The target is a Roadblock/LAMTOR2 domain-containing protein from the melanogaster group.

Target sequence: MPRDSVQETFNRLTELPGVMGAILVDGSGTVLRSNVNESASQVYANRLVQLVTMSRDLVRDVEPSDDLAYVRLRTRKQELMVATESQHTIIVIQDVQSLDQTRRSTSASARNSTAYDRGSVS

Starting nanobody, numbered sequentially along the chain: QVQLQESGGGLVQPGGSLRLSCAASGTIISDNNMGWYRQAPGKERELVASIFSDGSTNYAESVEGRFTISRDNVKNTLYLQMNSLKPEDTAMYYCRDFSDDSWGQGTQVTVSS

Structure prediction before any mutation:
Amino acid sequence: MPRDSVQETFNRLTELPGVMGAILVDGSGTVLRSNVNESASQVYANRLVQLVTMSRDLVRDVEPSDDLAYVRLRTRKQELMVATESQHTIIVIQDVQSLDQTRRSTSASARNSTAYDRGSVS
Amino acid sequence: QVQLQESGGGLVQPGGSLRLSCAASGTIISDNNMGWYRQAPGKERELVASIFSDGSTNYAESVEGRFTISRDNVKNTLYLQMNSLKPEDTAMYYCRDFSDDSWGQGTQVTVSS
């Protein structure tokens, strides 16, 4: 079932908002699936697995009962979402404008339904 | 050096259809992740459709079911079929090659009564 789970996981990743590419890496650092070119996939996989390991150590050092959920790296051109699911590292490359638009719409909707005083909004 | 040139925009009535084309040179688009963006006046550029090297696609919620991204590997051309057009779809439309962050110059789509 891990093979079917890998494909299903990859399919879900490509359906996220603003996806420009996705890479799935196993616990040994091997790229299991990617729709990004092979050279770039290896660079992302090697470096981001190291980043996740360091980030998890930090979270555990501060609060041993906690665990890392994900890391987001915002560059000038894109955002990388890096997470661990089971024994795999998930890397998603997302469009900055799409993410910012989605987050503003979601936050505004949440504020309108929960945070705003209805008496001040006609 | 990748070059992208959009065409196929124009004026259309609500409910109408257009097909945008993006001719590519300097790359083989079947190997790349590509997308269509739009930017309405006063708004930020929005990714509306993506197509990946494995042929899978992703759509923004606002266009799901109405727009279809595709490509013709023989012509090295990316397409956006836009059906059931609404005034809200009025924007400058751009194609983008995600692999090297290349953009076209854009084609205007105007949907009005």
């Amino acid at each position: 079932m891990p093979r079917d789970s890998v494909q299903e996981t990859f399919n879900r990743l490509t359906e996220l908002p603003g996806v420009m590419g996705a890479i799935l890496v196993d616990g040994s650092g091997t790229v299991l699936r990617s729709n990004v070119n092979e050279s770039a996939s290896q660079v992302y996989a090697n470096r981001l697995v190291q980043l996740v390991t360091m980030s998890r150590d930090l979270v555990r050092d501060v609060e041993p009962s906690d665990d890392l959920a994900y890391v987001r790296l915002r560059t000038r051109k894109q955002e990388l979402m890096v997470a661990t699911e089971s024994q795999h590292t998930i890397i998603v490359i997302q469009d900055v404008q799409s993410l910012d638009q989605t987050r503003r719409s979601t936050s505004a909707s949440a504020r309108n339904s929960t945070a705003y005083d209805r008496g001040s909004v006609s | 050096q990748v070059q992208l040139q959009e065409s196929g925009g124009g004026l259309v009535q609500p409910g109408g259809s257009l097909r945008l084309s993006c001719a590519a040179s300097g790359t083989i688009i079947s190997d790349n992740n590509m997308g269509w963006y739009r930017q309405a006046p006063g708004k930020e550029r929005e990714l509306v459709a993506s197509i990946f090297s494995d042929g899978s696609t992703n759509y923004a919620e606002s266009v799901e079911g109405r727009f279809t991204i595709s490509r013709d590997n023989v012509k090295n051309t990316l397409y956006l079929q836009m059906n059931s057009l609404k005034p809200e779809d009025t924007a400058m439309y751009y194609c983008r090659d995600f692999s090297d962050d290349s953009w076209g110059q854009g084609t205007q789509v105007t949907v009005s009564s």

All structures and binding effects here are computed predictions, not measurements.

Q: The binder's Asn58, in CDR2, hydrogen bonds to the backbone of target Thr14. What happens with Asn58 to Trp?

A: The swap is predicted to be advantageous, and this candidate becomes the running best. The pose shifts, with Trp58 lying against target Pro17, Gly18 and Val19 and hydrogen bonding to the Leu16 backbone. Binder Leu47 gains a backbone hydrogen bond to target Ser98. The indole probably suits this loop by offering both a broad face and a donor.

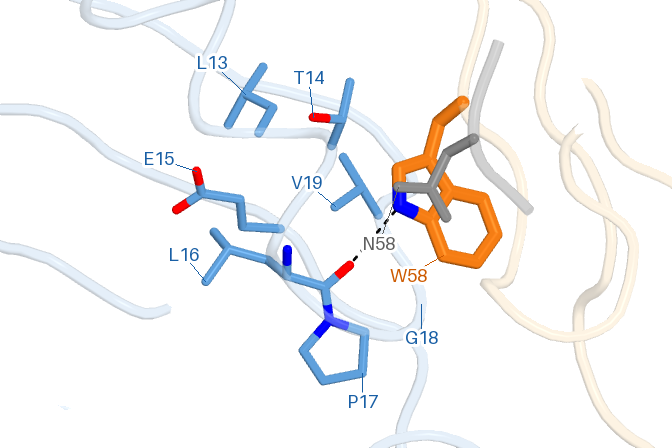
Binder Asn58 to Trp near target Leu16 through Val19, with the old side chain gray, the new one orange and target residues blue. In every panel, a dashed line is a polar contact in that particular model; a bond that most other predictions lack is treated as absent in the text.

Q: In CDR2, Ser53 hydrogen bonds to the backbone of target Asn35. In CDR3, Phe98 rests against target Met20, while Ser99 has no steady partner. How do Ser53 to Thr, Phe98 to Tyr and Ser99 to Gln fare together?

A: They are predicted to be damaging. Thr53 and Tyr98 keep the old contacts, and Gln99 hydrogen bonds to target Asn37. The cost may lie elsewhere, as binder Glu44 loses its salt bridge to target Arg104 and binder Leu47 its new hydrogen bond.

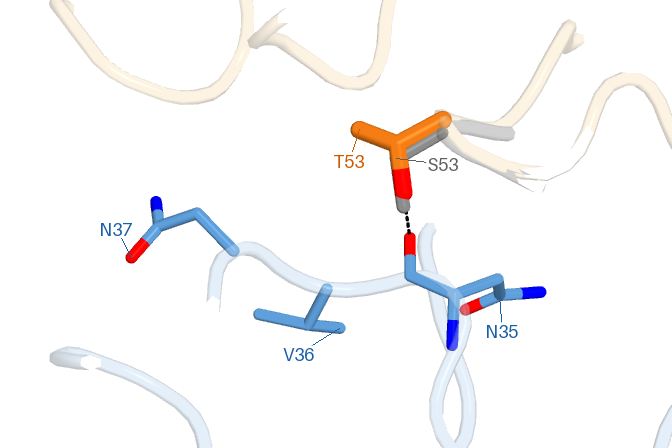
Binder Ser53 to Thr beside target Asn35, Val36 and Asn37.

Q: What about just Ser53 to Thr and Phe98 to Tyr, at the contacts with target Asn35 and Met20?

A: This pair is predicted to be severely damaging. Both new residues keep the same partners, so the contacts do not explain the drop.

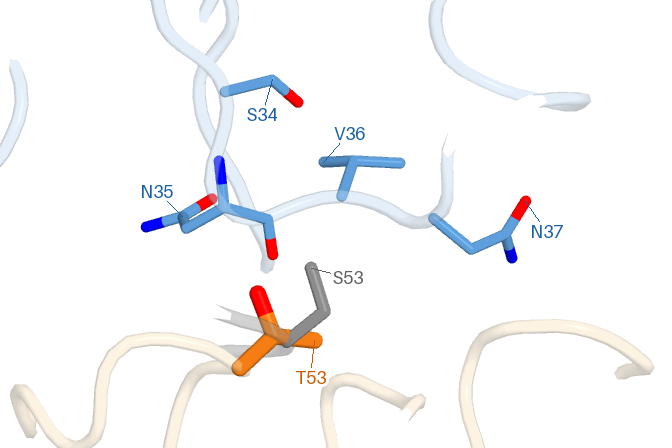
Binder Ser53 to Thr alongside target Ser34 through Asn37.

Q: Binder Trp58 covers the target loop from Leu16 to Val19. What does Trp58 to Leu do?

A: It is predicted to be highly damaging, and the binder cannot be placed reliably. Leucine is hydrophobic too, but lacks the flat ring and hydrogen bond donor that this loop seems to favor.

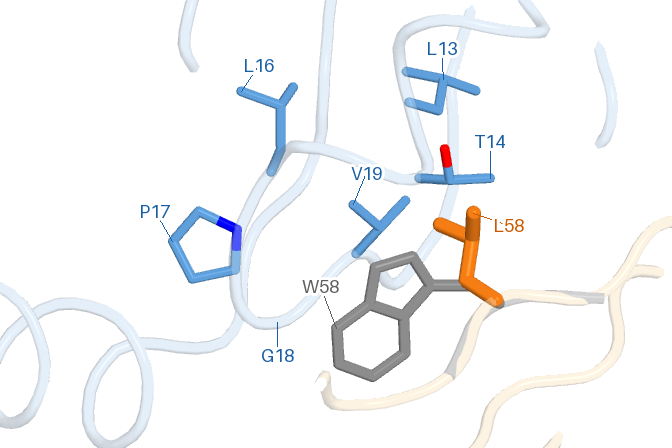
Binder Trp58 to Leu, laid onto the earlier pose near target Leu16 through Val19.

Q: Suppose Ser53 to Thr, at the target's Asn35 backbone, comes with Ser99 to Gln, at a position with no steady contact?

A: The combination is predicted to be severely damaging. Thr53 keeps its hydrogen bond and Gln99 adds one to target Asn37, but binder Leu47 and Asp54 lose contacts with target Ser98 and Asn35, respectively. Thr53 may fit this background poorly, though it has not been tested alone.

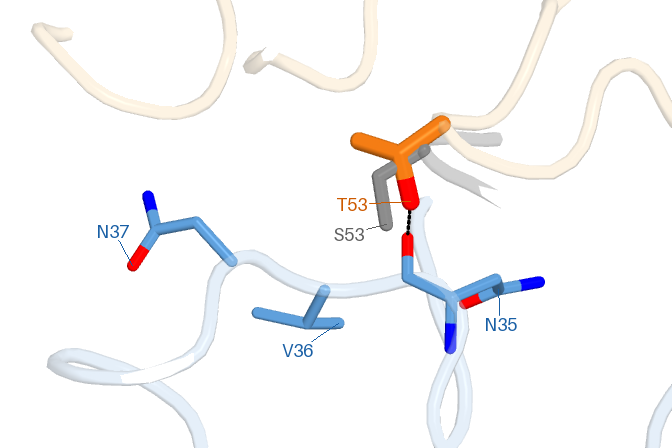
Binder Ser53 to Thr with target Asn35 through Asn37.

Q: Phe52, in CDR2, sits against target Val19, Met20, Gly21 and Asn35. What if Phe52 to Tyr joins Phe98 to Tyr, beside target Met20, and Ser99 to Gly, at the unengaged position?

A: This candidate is predicted to be damaging. Tyr98 stays on target Met20 and Gly99 finds no partner. Tyr52 leaves target Gly21 and hydrogen bonds to the Val19 backbone, while binder Ser50 loses its bond there, suggesting competition between the hydroxyls. Binder Leu47 also lets go of target Asp95 and Ser98.

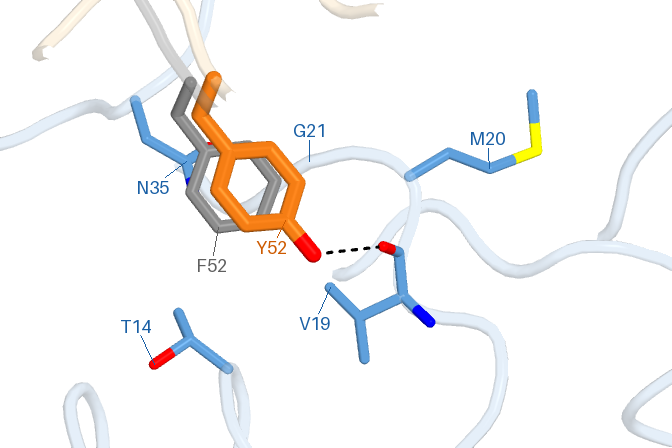
Binder Phe52 to Tyr among target Val19, Met20, Gly21 and Asn35.

Q: Asn33, in CDR1, hydrogen bonds to the backbones of target Met20 and Asn35. How does Asn33 to Ala do with Ser53 to Thr and Phe98 to Tyr, at positions touching the same two residues?

A: The trio is predicted to be advantageous, and all three swaps enter the running best. Ala33 touches target Val36, Thr53 nestles against target Asn35 and Val36 with an added backbone-to-backbone hydrogen bond, and Tyr98 stays on target Met20. Binder Asp31 and Asn32 now hydrogen bond to target Asn37. Some framework contacts fall away, and binder Glu44 trades target Arg104 for Gln97.

The other two swaps did badly as a pair, so Ala33 makes the difference in this setting. Its small side chain probably lets the neighboring loops settle closer to the target.

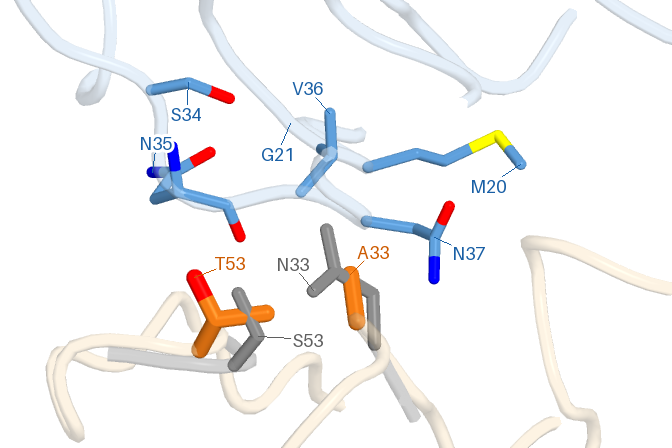
Binder Asn33 to Ala and Ser53 to Thr near target Met20 and Asn35 through Asn37.

Q: Binder Phe52 and Trp58 together cover target Leu16 through Gly21, while binder Asp54 grazes target Asn35. What comes of Phe52 to Trp, Asp54 to Glu and Trp58 to Ile?

A: They are predicted to be severely damaging, leaving no dependable model of the complex. Enlarging one ring while removing the other plausibly spoils the fit, but the effects cannot be separated here.

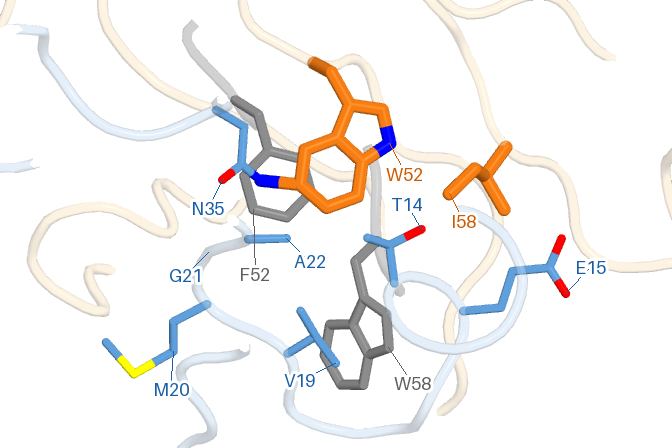
Binder Phe52 to Trp and Trp58 to Ile near target Thr14, Val19, Met20 and Asn35.

Q: Binder Asn32 hydrogen bonds to target Asn37, while Ser56 in CDR2 and Arg96 in CDR3 only brush target Asn35 and Met20, respectively. How about Asn32 to Tyr, Ser56 to Gly and Arg96 to Leu?

A: This set is predicted to be highly damaging, and its binding position is uncertain. Losing the Asn32 hydrogen bond or the Arg96 charge could contribute.

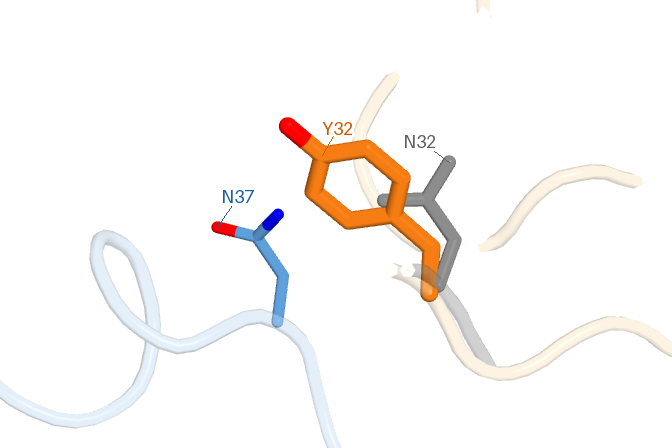
Binder Asn32 to Tyr, overlaid on the earlier pose beside target Asn37.

Q: Binder Ser99 now leans on target Asn37. What is the effect of Ser99 to Arg?

A: The swap is predicted to be damaging. Arg99 still touches Asn37, but binder Asp31 and Asn32 lose their hydrogen bonds to it. The long, charged side chain may disturb the way CDR1 meets this shared partner.

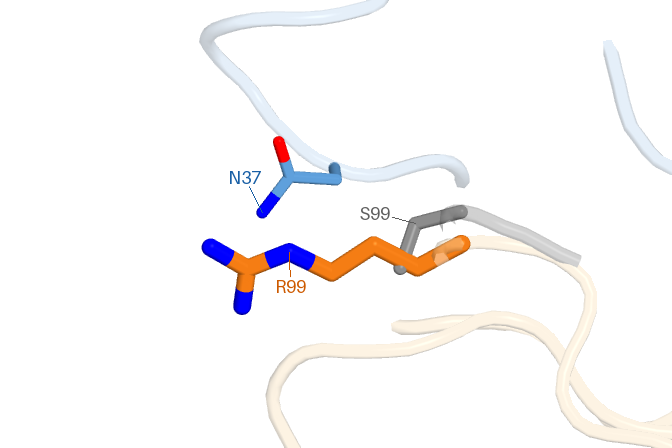
Binder Ser99 to Arg next to target Asn37.

Q: What does Phe52 to Trp do alone, where the binder meets target Val19, Met20, Gly21 and Asn35?

A: It is predicted to be severely damaging, and no convincing pose emerges. The larger double ring is probably the wrong shape for the space that phenylalanine fills.

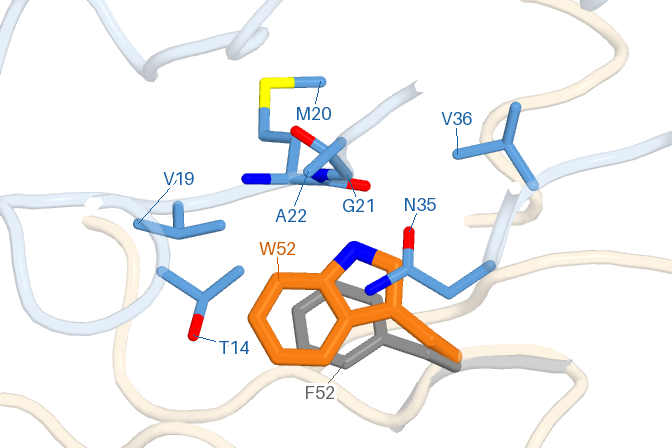
Binder Phe52 to Trp, placed on the earlier pose among target Val19, Met20, Gly21 and Asn35.

Q: In CDR3, Tyr98 lies against target Met20, and Asp101 forms a salt bridge with target Lys77. What follows from Tyr98 to Asp and Asp101 to Ile?

A: The pair is predicted to be highly damaging, with no trustworthy placement. Both swaps look mismatched, one bringing charge to a greasy methionine and the other taking a lysine's countercharge away.

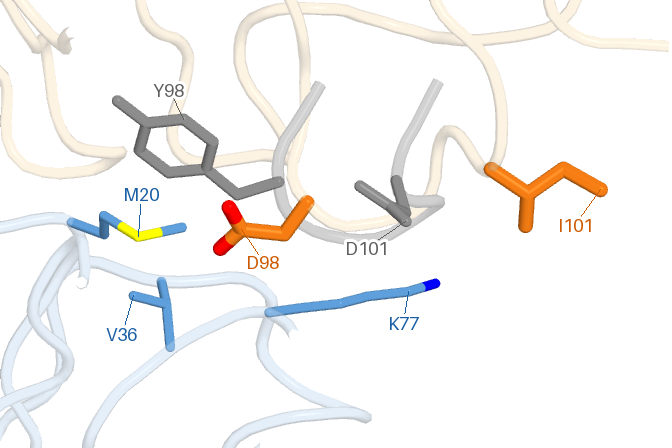
Binder Tyr98 to Asp and Asp101 to Ile, laid onto the earlier pose near target Met20 and Lys77.

Q: Binder Ser50, in CDR2, hydrogen bonds to the target's Val19 backbone, Trp58 covers that same loop, and Ser99 touches target Asn37. How do Ser50 to Trp, Trp58 to Gln and Ser99 to Thr fare?

A: They are predicted to be severely damaging. Trp50 engages target Met20, Gln58 moves to target Thr14, and Thr99 hardly reaches Asn37. Binder Asp54 and Arg96 gain salt bridges to target Arg33 and Asp95, but CDR1 loses its hold on target Val36 and Asn37. The new charge pairs apparently cannot replace that hold and the Trp58 ring.

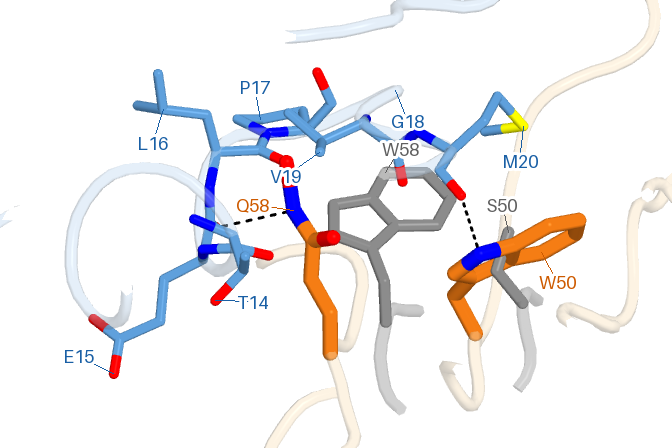
Binder Ser50 to Trp and Trp58 to Gln along target Thr14 through Met20.

Q: Binder Ala33 touches target Val36, while Phe52 presses on target Met20 and its neighbors and Arg96 just skims it. What about Ala33 to Lys, Phe52 to Leu and Arg96 to Lys?

A: This candidate is predicted to be highly damaging, and its pose is unresolved. Lysine may crowd position 33, and leucine may fill the Phe52 site poorly.

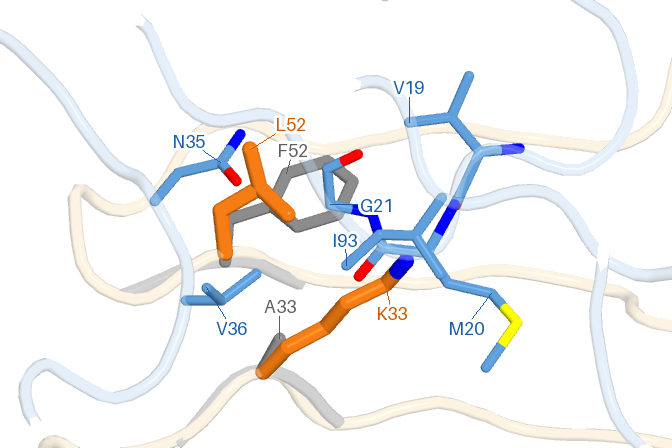
Binder Ala33 to Lys and Phe52 to Leu, overlaid on the earlier pose near target Met20, Asn35 and Val36.

Q: The binder's Tyr98 ring rests on target Met20. What happens with Tyr98 to Arg?

A: The swap is predicted to be severely damaging, and the complex cannot be modelled with confidence. Methionine's nonpolar, sulfur-containing side chain likely prefers an aromatic face to a charged group.

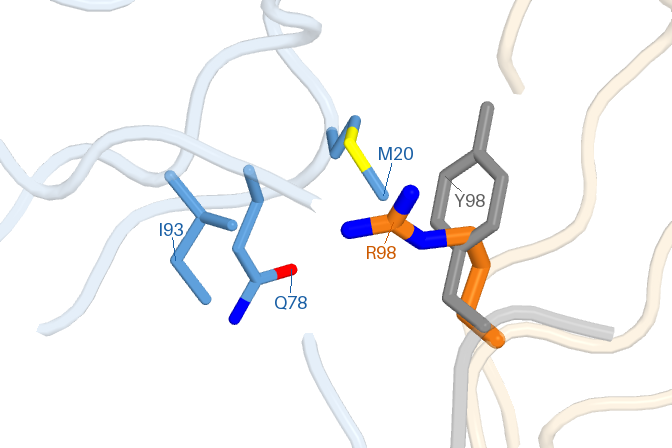
Binder Tyr98 to Arg, set on the earlier pose near target Met20, Gln78 and Ile93.

Q: How does Phe52 to Asn play out at the binder's contact with target Val19 through Gly21 and Asn35?

A: It is predicted to be highly damaging, with no clear binding arrangement. A small polar amide probably cannot replace the ring's nonpolar surface.

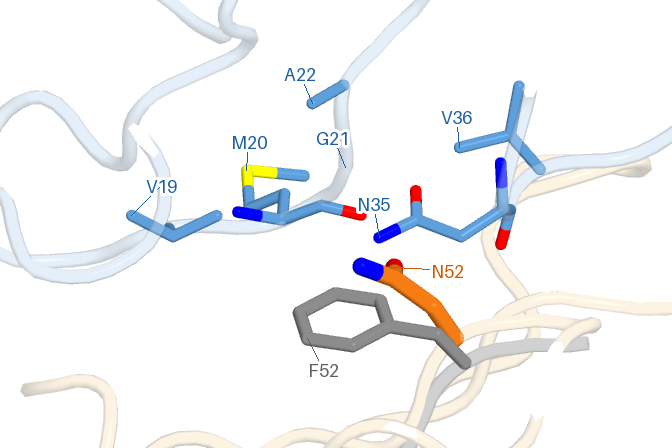
Binder Phe52 to Asn, laid onto the earlier pose near target Val19, Met20 and Asn35.

Q: Binder Ser50 and Phe52 meet target Val19 through a hydrogen bond and a ring contact, respectively. What do Ser50 to Thr and Phe52 to Pro bring?

A: Together they are predicted to be severely damaging, and no reliable pose results. Proline removes the ring and may distort CDR2, though Thr50 could share the blame.

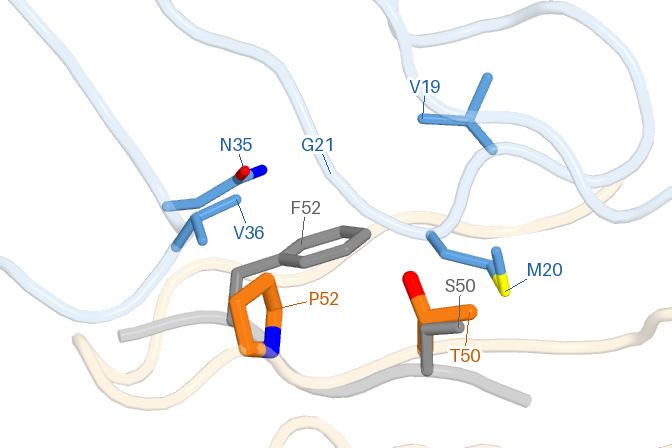
Binder Ser50 to Thr and Phe52 to Pro near target Val19, Met20 and Asn35.

Q: Binder Ser56 grazes target Asn35, and binder Ser99 rests against target Asn37. What is the result of Ser56 to Gly with Ser99 to Gln?

A: The pair is predicted to be advantageous, and both swaps join the running best. Gly56 has no steady contact, Gln99 stays against Asn37, and binder Asp54 gains a salt bridge to target Arg33. Glycine's flexibility may help CDR2 make that bridge, but neither swap is tested alone.

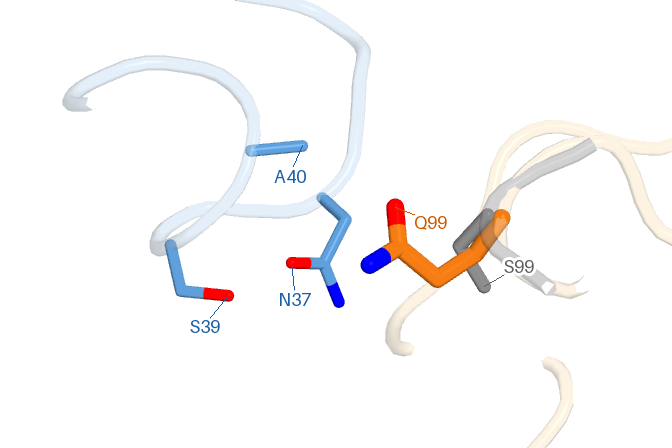
Binder Ser99 to Gln near target Asn37, Ser39 and Ala40.

Q: Binder Asn32 hydrogen bonds to target Asn37, and binder Phe52 covers the patch around target Met20. How do Asn32 to Tyr and Phe52 to Val fare?

A: They are predicted to be highly damaging, leaving the binder's position in doubt. Valine is probably too short for the patch, and tyrosine may not reproduce the asparagine's hydrogen bond.

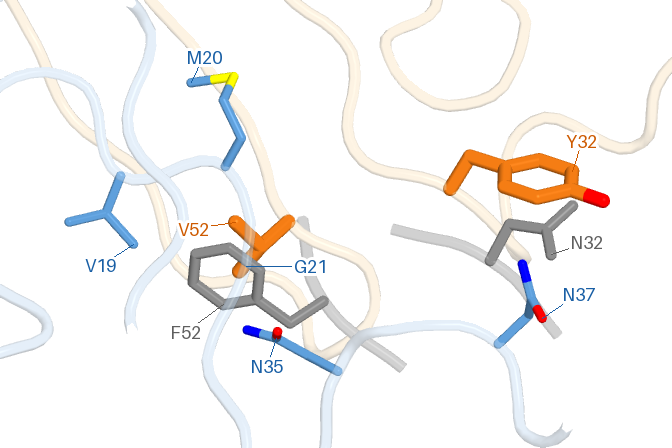
Binder Asn32 to Tyr and Phe52 to Val near target Val19, Met20, Asn35 and Asn37.

The best design overall carries Asn33 to Ala, Ser53 to Thr, Ser56 to Gly, Asn58 to Trp, Phe98 to Tyr and Ser99 to Gln. Together these are predicted to be strongly advantageous over the start, with a confidently modelled interface.

Final sequence: QVQLQESGGGLVQPGGSLRLSCAASGTIISDNAMGWYRQAPGKERELVASIFTDGGTWYAESVEGRFTISRDNVKNTLYLQMNSLKPEDTAMYYCRDYQDDSWGQGTQVTVSS

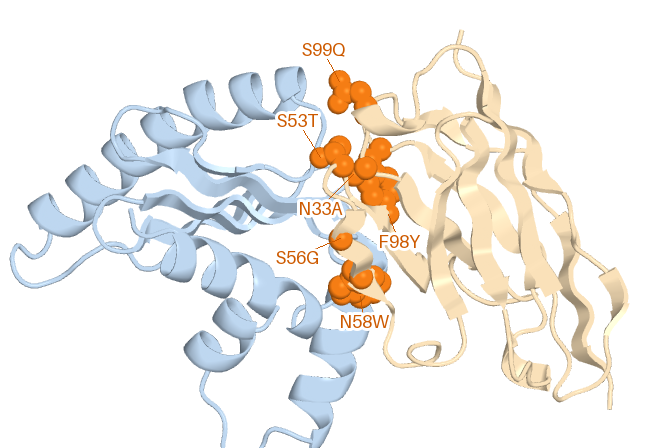
The final complex, with the target pale blue, the binder pale orange and side chains that differ from the start as orange spheres.

For this target, the predictions favor aromatic cover over its Leu16 to Gly21 stretch. That means tryptophan at binder position 58, phenylalanine at 52 and a ring such as tyrosine at 98, facing target Met20. Nearby, the binder's small Ser50 supplies a hydrogen bond to the target backbone.

Along target Asn35 to Asn37, they favor a close fit: alanine at binder position 33 with threonine at 53, and hydrogen bonds from binder Asp31 and Asn32. Binder Gly56 and Gln99 are favored as a pair. The best design also keeps acidic side chains at 54 and 101 for target Arg33 and Lys77, and framework Tyr37 and Leu47 against target Asp95.

The predictions argue against replacing binder Phe52 or Trp58, putting arginine at 98 or 99, or using Thr53 while Asn33 remains. They also disfavor designs that gain hydrogen bonds or salt bridges while giving up the aromatic contacts and the CDR1 hold on target Asn37.